Designing a minibinder for a DUF86 domain-containing protein

The target is a DUF86 domain-containing protein from Micrococcales: MPALLADIARFAASARRVTARGHARFVDPDDDEQRRIARSLVVDLSSAADRLPASFRDARPEIDWSGIRAVRNYVAHDYDGTDMEVLWRVVAVEFPRIADALSA

The starting binder: SEEREELEEMLAEIEEQMRELRERLRRFEEEGGATEEMVSSTKFFLEIAVKFYFRVRRKLRRL

Predicted starting complex, target first:
């Protein structure tokens, strides 16, 4: 479990770096690098969250565990029309929130 | 077919997620204690689940 929490913190730190590089770069139609990173972070963080013990997740009801899984499914099956603003909201708002909740 | 079965399983999973997210919002309204951020996050996630639900339904209808 400590390794999974460390992984989540690391993924959230990456999400913060994506955010720090700015929204303009994130939505640049000629450079999808940051959006690719964001997609990987969605998959990685949601996988780590799913691997946490259910009792641990149940003790943290302020975190929307179903929501994390829902966004993972959306991203995994959005082949041609990734909603850039969905990904941006996830990395800029939702993932830092999750990491902050887990470190409190 | 395998594709049809995969989409049907996916649809069932999405319906469960929508049910859980809607129940979570109902509890926030009835019990209180949720922050604005918690409500905003669950609403965002529910919107995503609903978007995906209709995308999968459209694909299933076309098979």
């Amino acid at each position: 479990m400590p390794a999974l929490l460390a992984d989540i913190a690391r993924f959230a730190a990456s999400a913060r770096r994506v955010t720090a590089r700015g929204h303009a770069r994130f939505v640049d139609p000629d450079d999808d690098e940051q959006r690719r990173i964001a997609r990987s972070l969605v998959v990685d963080l949601s996988s780590a969250a799913d691997r946490l013990p259910a009792s641990f997740r149940d003790a943290r009801p302020e975190i929307d565990w179903s929501g994390i899984r829902a966004v993972r499914n959306y991203v995994a099956h959005d082949y041609d029309g990734t909603d850039m603003e969905v990904l941006w909201r996830v990395v800029a708002v939702e993932f830092p929130r999750i990491a902050d909740a887990l470190s409190a | 077919s395998e594709e049809r079965e995969e989409l049907e399983e996916m649809l069932a999973e999405i319906e469960e997620q929508m049910r859980e997210l809607r129940e979570r919002l109902r509890r926030f309204e009835e019990e209180g204690g949720a922050t604005e951020e918690m409500v905003s996050s669950t609403k965002f996630f529910l919107e995503i689940a609903v978007k995906f639900y209709f995308r999968v339904r459209r694909k299933l209808r076309r098979l």

All structures and binding changes here are computed predictions, not laboratory measurements.

1. Does R24K/F45R gain or lose predicted affinity against the incumbent, the best design so far and for now the starting binder? It loses a great deal. On the binder's first helix, R24 hydrogen-bonds to the target's backbone at P61 and E62 and forms a salt bridge with D64; lysine keeps the charge but holds none of these. On the second helix, R45 bonds to the target's D64 and S66 but gives up phenylalanine's packing against V71 and E94. Either loss could explain the drop.

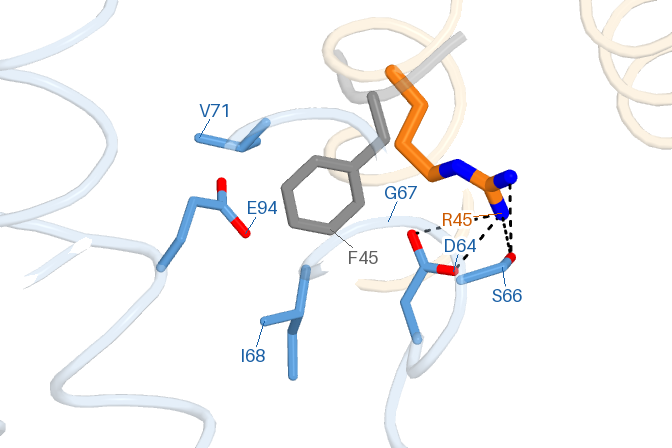
F45R among target residues D64, S66, G67, V71 and E94, with the old side chain gray, the new one orange and the target's residues blue. In every panel, a dashed line is a polar contact in that particular model; a bond that most other predictions lack is treated as absent in the text.

2. Is the predicted effect of Q17K/I48N enhancing, neutral or detrimental? Strongly detrimental. In the incumbent, Q17 on the first helix rests against the target's A70, and I48 on the second fits against its Y74 and V86. The variant cannot be placed reliably on the target, so its contacts are unknown. Asparagine may be too polar for that hydrophobic patch, or lysine may be repelled by the target's R69.

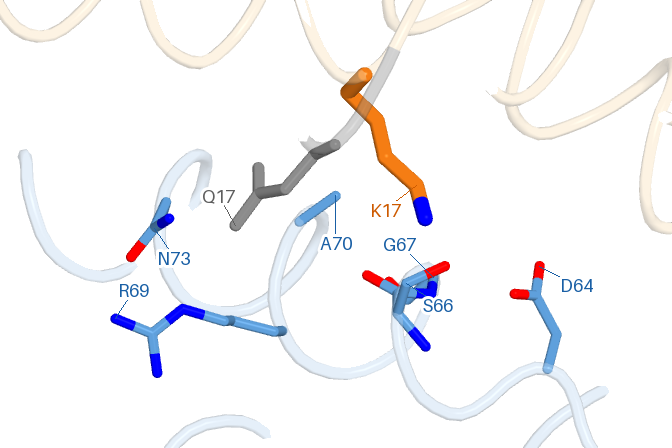
Q17K near target residues S66, R69, A70 and N73.

3. Is Q17D/K51V likely to gain or lose affinity? Likely neither, and the incumbent stays. D17 keeps the contact with the target's A70 while adding a salt bridge to R69 and a hydrogen bond to N73. On the second helix, valine gives up K51's salt bridge to the target's D83. Gain and loss may cancel, or both may matter little.

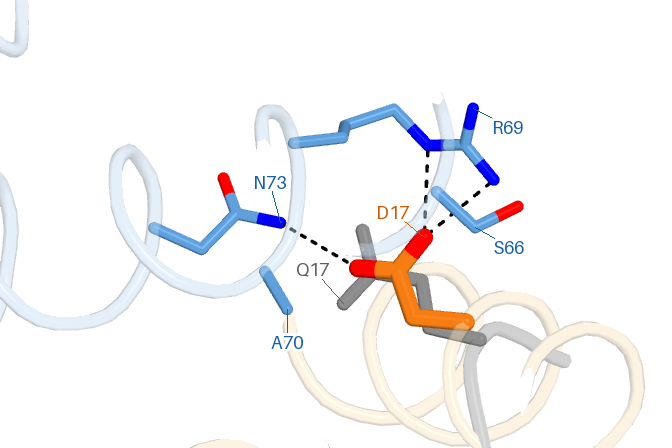
Q17D with target residues S66, R69, A70 and N73.

4. Does E29A show enhanced predicted affinity over the incumbent? No, it is comparable, and the edit is not adopted. Position 29 lies on the first helix, away from the interface, and neither glutamate nor alanine engages the target. Removing a charge so far from the binding surface seems to make little difference.

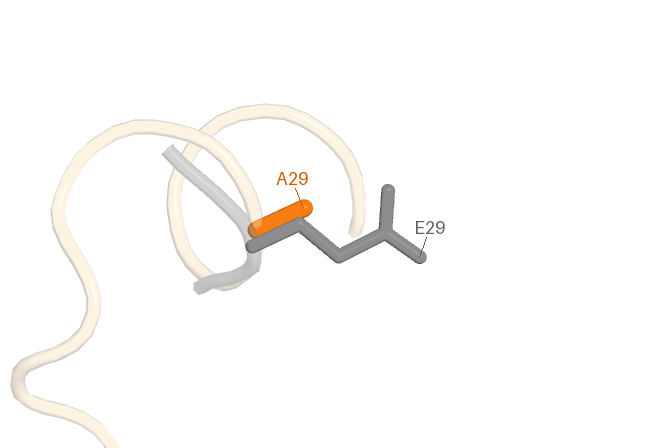
E29A, with no target residue near enough to be drawn.

5. Would E5R/M10Q be expected to make a weaker binder? Not weaker, just about equivalent, so the incumbent stands. Both edits lie early in the first helix, where position 5 is clear of the target with either charge. Glutamine preserves M10's packing against the target's H77 and adds a hydrogen bond to it. That bond may only repay the cost of taking a polar group away from water.

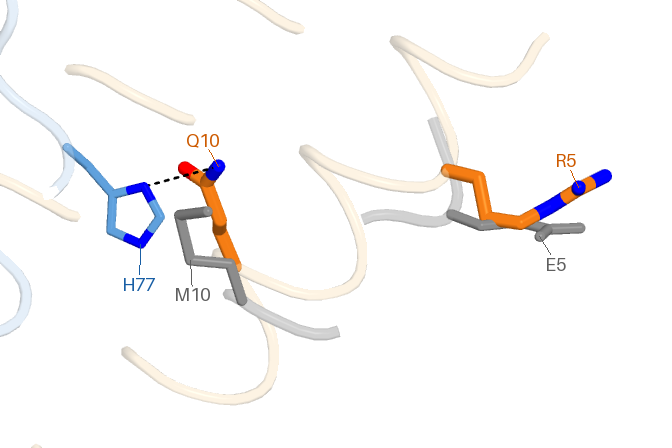
M10Q and E5R, shown with target residue H77.

6. What is the call on I48V: keep, cut or indifferent? Keep; predicted binding improves, and this variant becomes the incumbent. Valine retains isoleucine's contacts with the target's Y74 and V86 and also meets V71. Nearby, the binder's S40 moves its side-chain hydrogen bond from the target's R89 to R97. Valine is still hydrophobic and branched but is a carbon smaller, which may let the second helix settle more snugly.

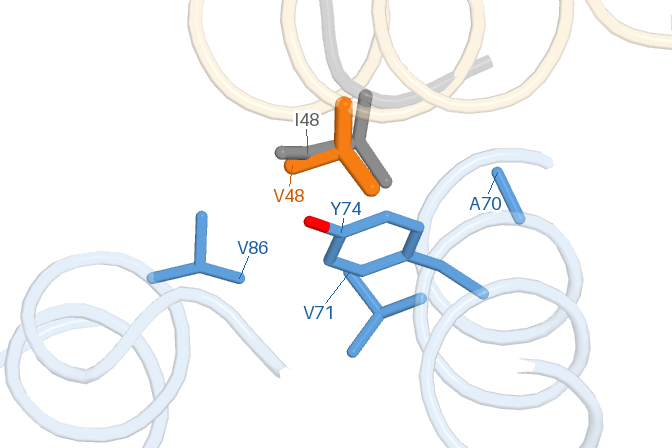
I48V among target residues A70, V71, Y74 and V86.

7. Does S40D/R55S gain or lose predicted affinity? It gains, and both edits join I48V in the new incumbent. Near the start of the second helix, aspartate turns serine's hydrogen bond to the target's R97 into salt bridges with both R89 and R97, though it comes close to the negative E94. Farther along, S55 gives up arginine's contacts with the target's Y74 and D78, while the binder's K51 now lies against Y74, D83 and V86. Pairing an acid with the arginines is a plausible benefit, but the edits are not tested separately.

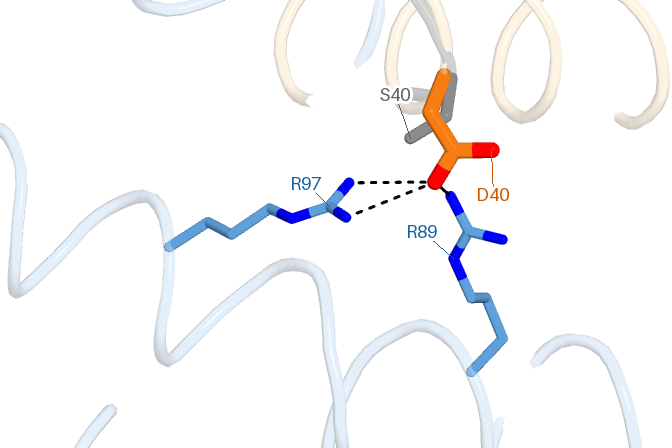
S40D with target residues R89 and R97.

8. How would you classify the predicted effect of S41E/T42N: enhancing, neutral or detrimental? Detrimental. On the second helix, S41 hydrogen-bonds to the target's E94 and R97. Glutamate forms a salt bridge with R97 but brings negative charge close to D64 and E94, and the binder's E37 loses its hold on R97. N42 keeps threonine's hydrogen bond to the target's D64, so the crowding of acids is the likelier cause.

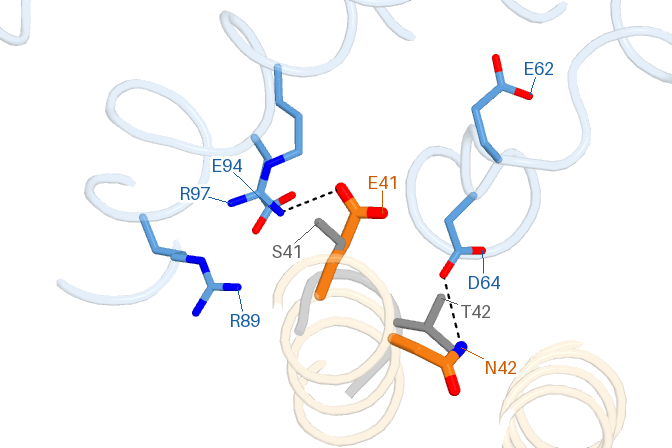
S41E and T42N among target residues E62, D64, R89, E94 and R97.

9. Is E13P/F52I likely to gain or lose affinity? Likely to lose it. Proline removes E13's hydrogen bond to the target's N73 and, lacking a backbone NH, may distort the first helix. On the second helix, isoleucine still touches the target's N73 and Y74 but misses H77, which the ring of F52 reaches. The binder's V48 also slips off the target's V71. A bent helix, poorer packing or both could be responsible.

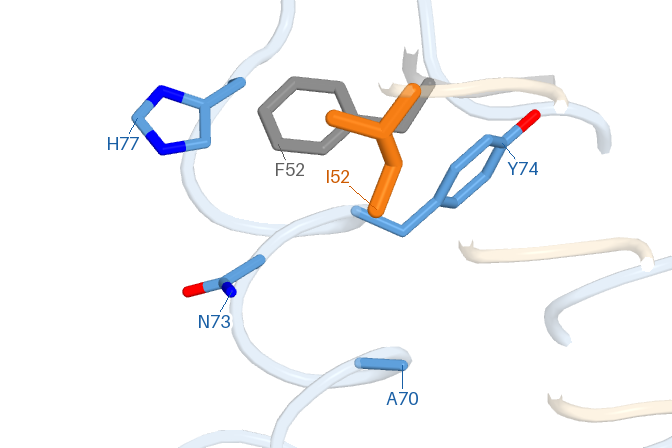
F52I with target residues A70, N73, Y74 and H77.

10. Does E37W/S41E enhance predicted affinity? No, it diminishes it. At the start of the second helix, tryptophan still leans on the target's R97 but loses the backbone hydrogen bond made by E37. E41 again pairs with R97 while sitting close to the target's E94, and the binder's D40 loses its own bridge to R97. Both variants carrying S41E fare worse, suggesting that a small, neutral side chain suits this spot, though neither isolates the edit.

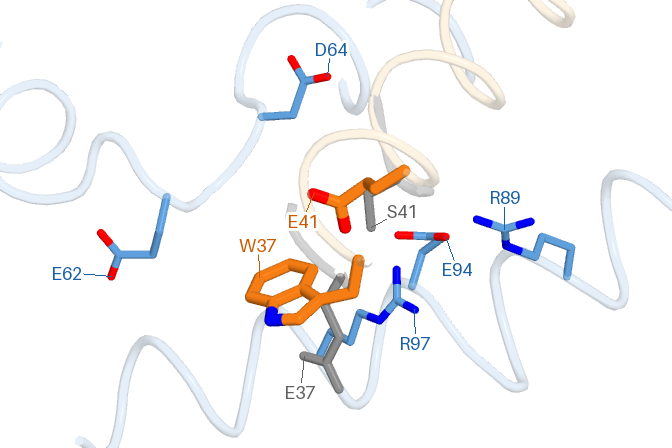
S41E and E37W among target residues E62, D64, R89, E94 and R97.

11. Might K51E/F52W make this a weaker binder? Yes, it is predicted to be weaker. Glutamate hydrogen-bonds to the target's Y74, but replaces lysine's salt bridge to D83 with a meeting of like charges. W52 touches the same target residues as phenylalanine, N73, Y74 and H77, while the binder's V48 loses contact with V86. Repulsion is a reasonable explanation, although the larger ring could also disturb the fit.

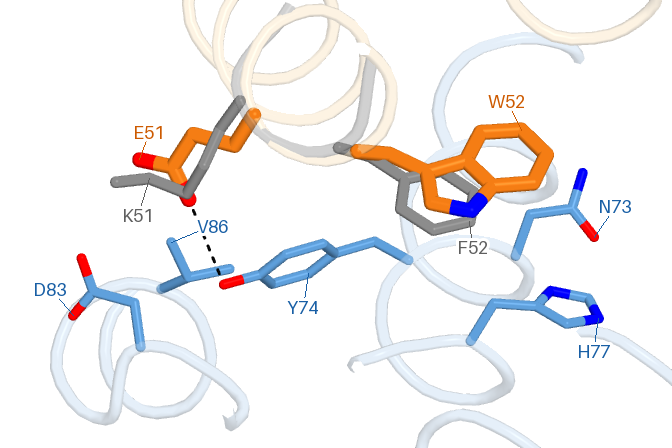
F52W and K51E with target residues N73, Y74, H77, D83 and V86.

12. Keep, cut or indifferent on E20A/L21M? Indifferent; predicted binding is flat and the incumbent remains. On the first helix, E20 hydrogen-bonds to the target's S66 and L21 rests against it. Alanine only grazes S66, while methionine brushes the target's D64, S66, G67 and A70. Loosening these contacts costs little, which suggests they are secondary.

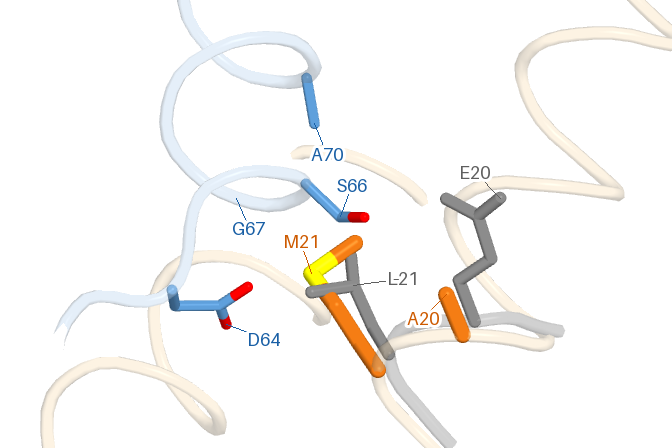
L21M and E20A near target residues D64, S66, G67 and A70.

13. Does E37D/K51L gain or lose affinity in the prediction? Neither; affinity is conserved, and the incumbent is unchanged. D37 keeps glutamate's contacts with the target's R97 and adds a salt bridge. L51 gives up lysine's bridge to the target's D83 and its packing against Y74, leaving a light touch on V86. Together with the K51V variant, this suggests that the D83 bridge is dispensable, although both variants add a salt bridge elsewhere that might compensate.

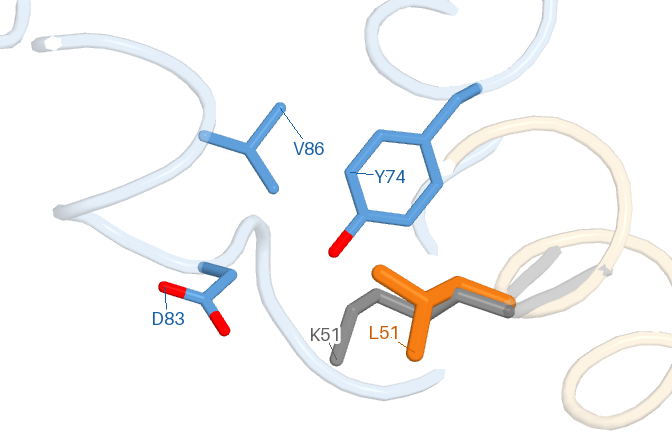
K51L with target residues Y74, D83 and V86.

14. Is E13D/L21Q predicted to be enhancing, neutral or detrimental? Neutral, and neither edit is carried forward. The shorter D13 loses the hydrogen bond to the target's N73. Q21 replaces leucine's packing against the target's S66 with hydrogen bonds to D64 and S66, but the binder's E20 and T42 lose their own bonds to those residues. The target's polar groups seem simply to change partners.

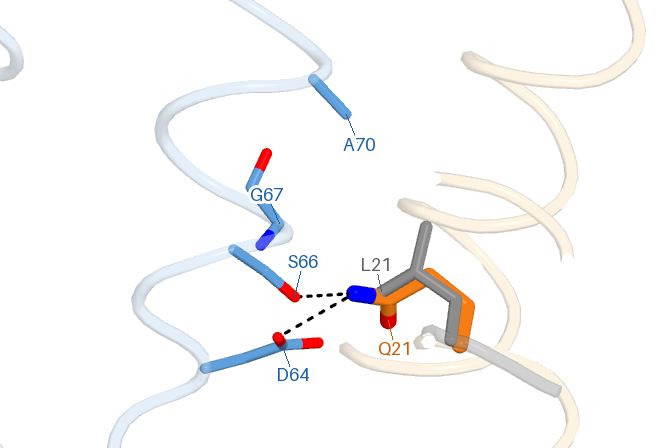
L21Q near target residues D64, S66, G67 and A70.

15. Is Q17L/A49G likely to gain or lose affinity? Likely neither; it probably holds, and so does the incumbent. Leucine extends glutamine's contact with the target's A70 to S66 and R69. On the second helix, glycine removes A49's faint touch on A70, and the binder's K51 loses its packing against the target's Y74 and D83. Glycine tends to destabilize helices, so it could be offsetting a benefit from leucine.

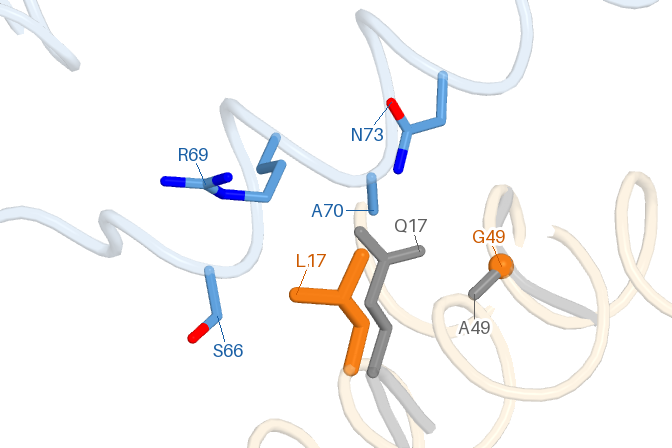
Q17L and A49G with target residues S66, R69, A70 and N73.

16. Does Q17L/T42S show enhanced predicted affinity? Yes, and both edits enter the new incumbent. L17 again spreads across the target's S66, R69 and A70, and the binder's I14 now reaches A70 too. S42 drops threonine's methyl group but keeps the hydrogen bond to the target's D64. Broader hydrophobic cover around A70 is an appealing explanation, but Q17L brings no gain alongside A49G, so the credit here belongs to the pair.

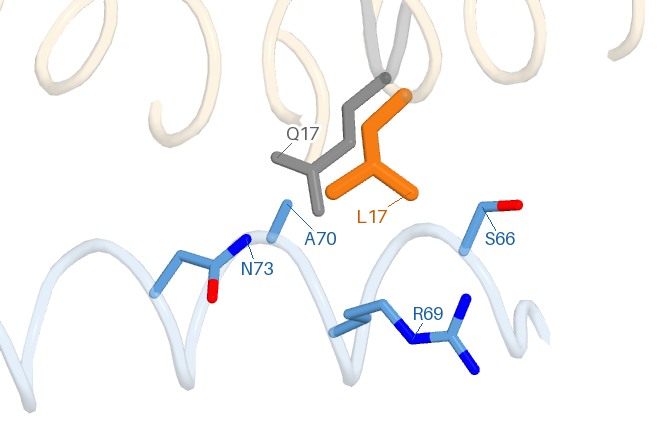
Q17L against target residues S66, R69, A70 and N73.

17. Would you expect L17T/F52Y to make a weaker binder? Yes, the prediction is weaker. The smaller, more polar threonine only skims the target's S66 and A70, and the binder's I14 leaves A70 as well. In this incumbent, F52 reaches the target's Y79 in addition to N73, Y74 and H77. Tyrosine adds a hydrogen bond to H77 but loses Y79. Packing thins at both sites, and the new bond apparently does not make up for it.

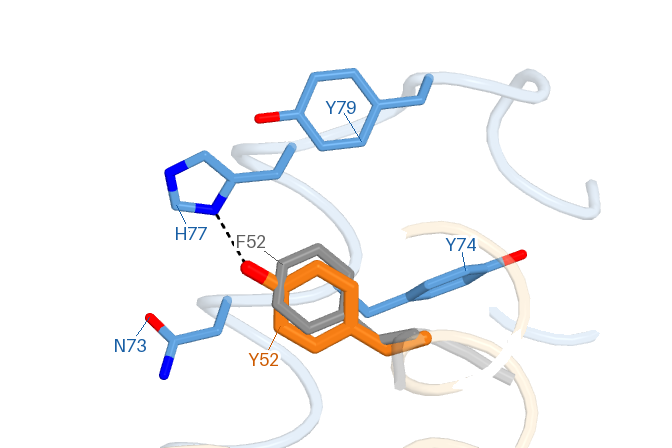
F52Y with target residues N73, Y74, H77 and Y79.

18. What is your call on E13D: keep, cut or indifferent? Indifferent; predicted binding is level, so the incumbent keeps E13. Aspartate has the same charge but a shorter reach, and the hydrogen bond to the target's N73 disappears. Since the edit comes alone, it indicates that this bond contributes little. It also suggests that losing the bond is not what sets E13P/F52I back.

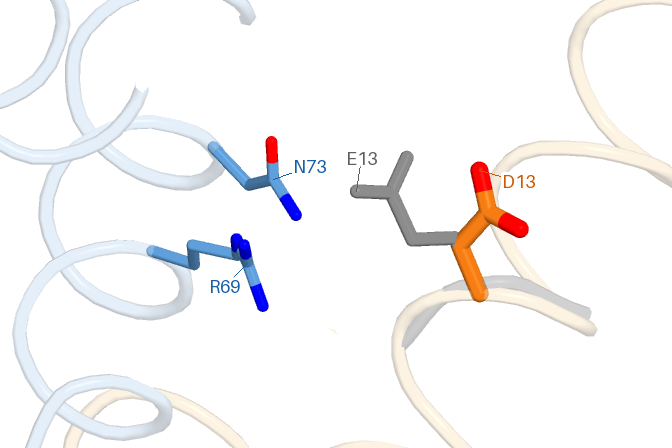
E13D near target residues R69 and N73.

19. Does R24N/D40Y gain or lose predicted affinity? It loses, and the incumbent stays. Asparagine hydrogen-bonds to the target's D64 but lacks arginine's salt bridge and its reach to the backbone of P61 and E62. Tyrosine lies against the target's R89 and hydrogen-bonds to it, but gives up aspartate's bridges to R89 and R97. Charge pairing is lost on both helices, and either loss could account for the result.

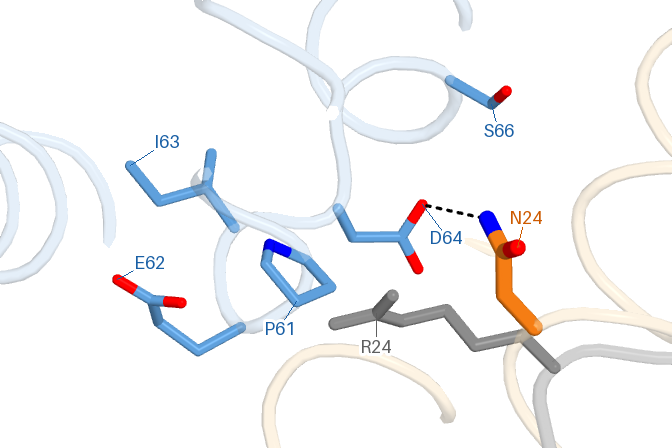
R24N near target residues P61, E62, I63, D64 and S66.

The best design overall is the variant from trial 16, which carries Q17L/S40D/T42S/I48V/R55S. It is predicted to bind far better than the starting binder, with a confidently modelled interface.

Its sequence: SEEREELEEMLAEIEELMRELRERLRRFEEEGGATEEMVDSSKFFLEVAVKFYFSVRRKLRRL

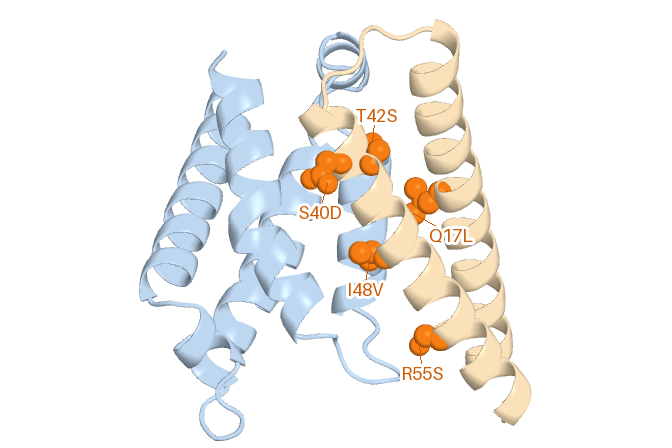
The whole final complex, with the target pale blue, the binder pale orange and the side chains that differ from the start as orange spheres.

The predictions favor a hydrophobic center on the binder's second helix. F44 covers the target's V86, R89 and V90, F45 lies over G67 and V71, and a compact V48 fits among V71, Y74 and V86. F52 spans the target's N73, Y74, H77 and Y79. Valine's advantage over isoleucine at 48 is the only gain traced to a single edit, and F44 is never varied. On the first helix, the best design covers the target's A70 with I14 and L17.

Around that center, the predictions favor complementary charges and small hydrogen-bonding side chains. The binder's R24 reaches the target's D64 and the loop backbone before it, while D40 pairs with R89 and R97, the latter also met by an acid at binder position 37. Serines at binder positions 41 and 42 bond to the target's E94, R97 and D64. Binder positions 5, 10, 13, 20, 21 and 29 tolerate some change, and 51 appears to accept a neutral side chain.

The predictions argue against placing glutamate at binder position 41 or 51, beside the target's acids, and against making 45 or 48 charged or polar. They also disfavor replacing R24, D40 or F52, putting lysine or threonine at 17, and introducing proline into the first helix. These warnings all come from paired edits, so the blame on any one substitution is an inference.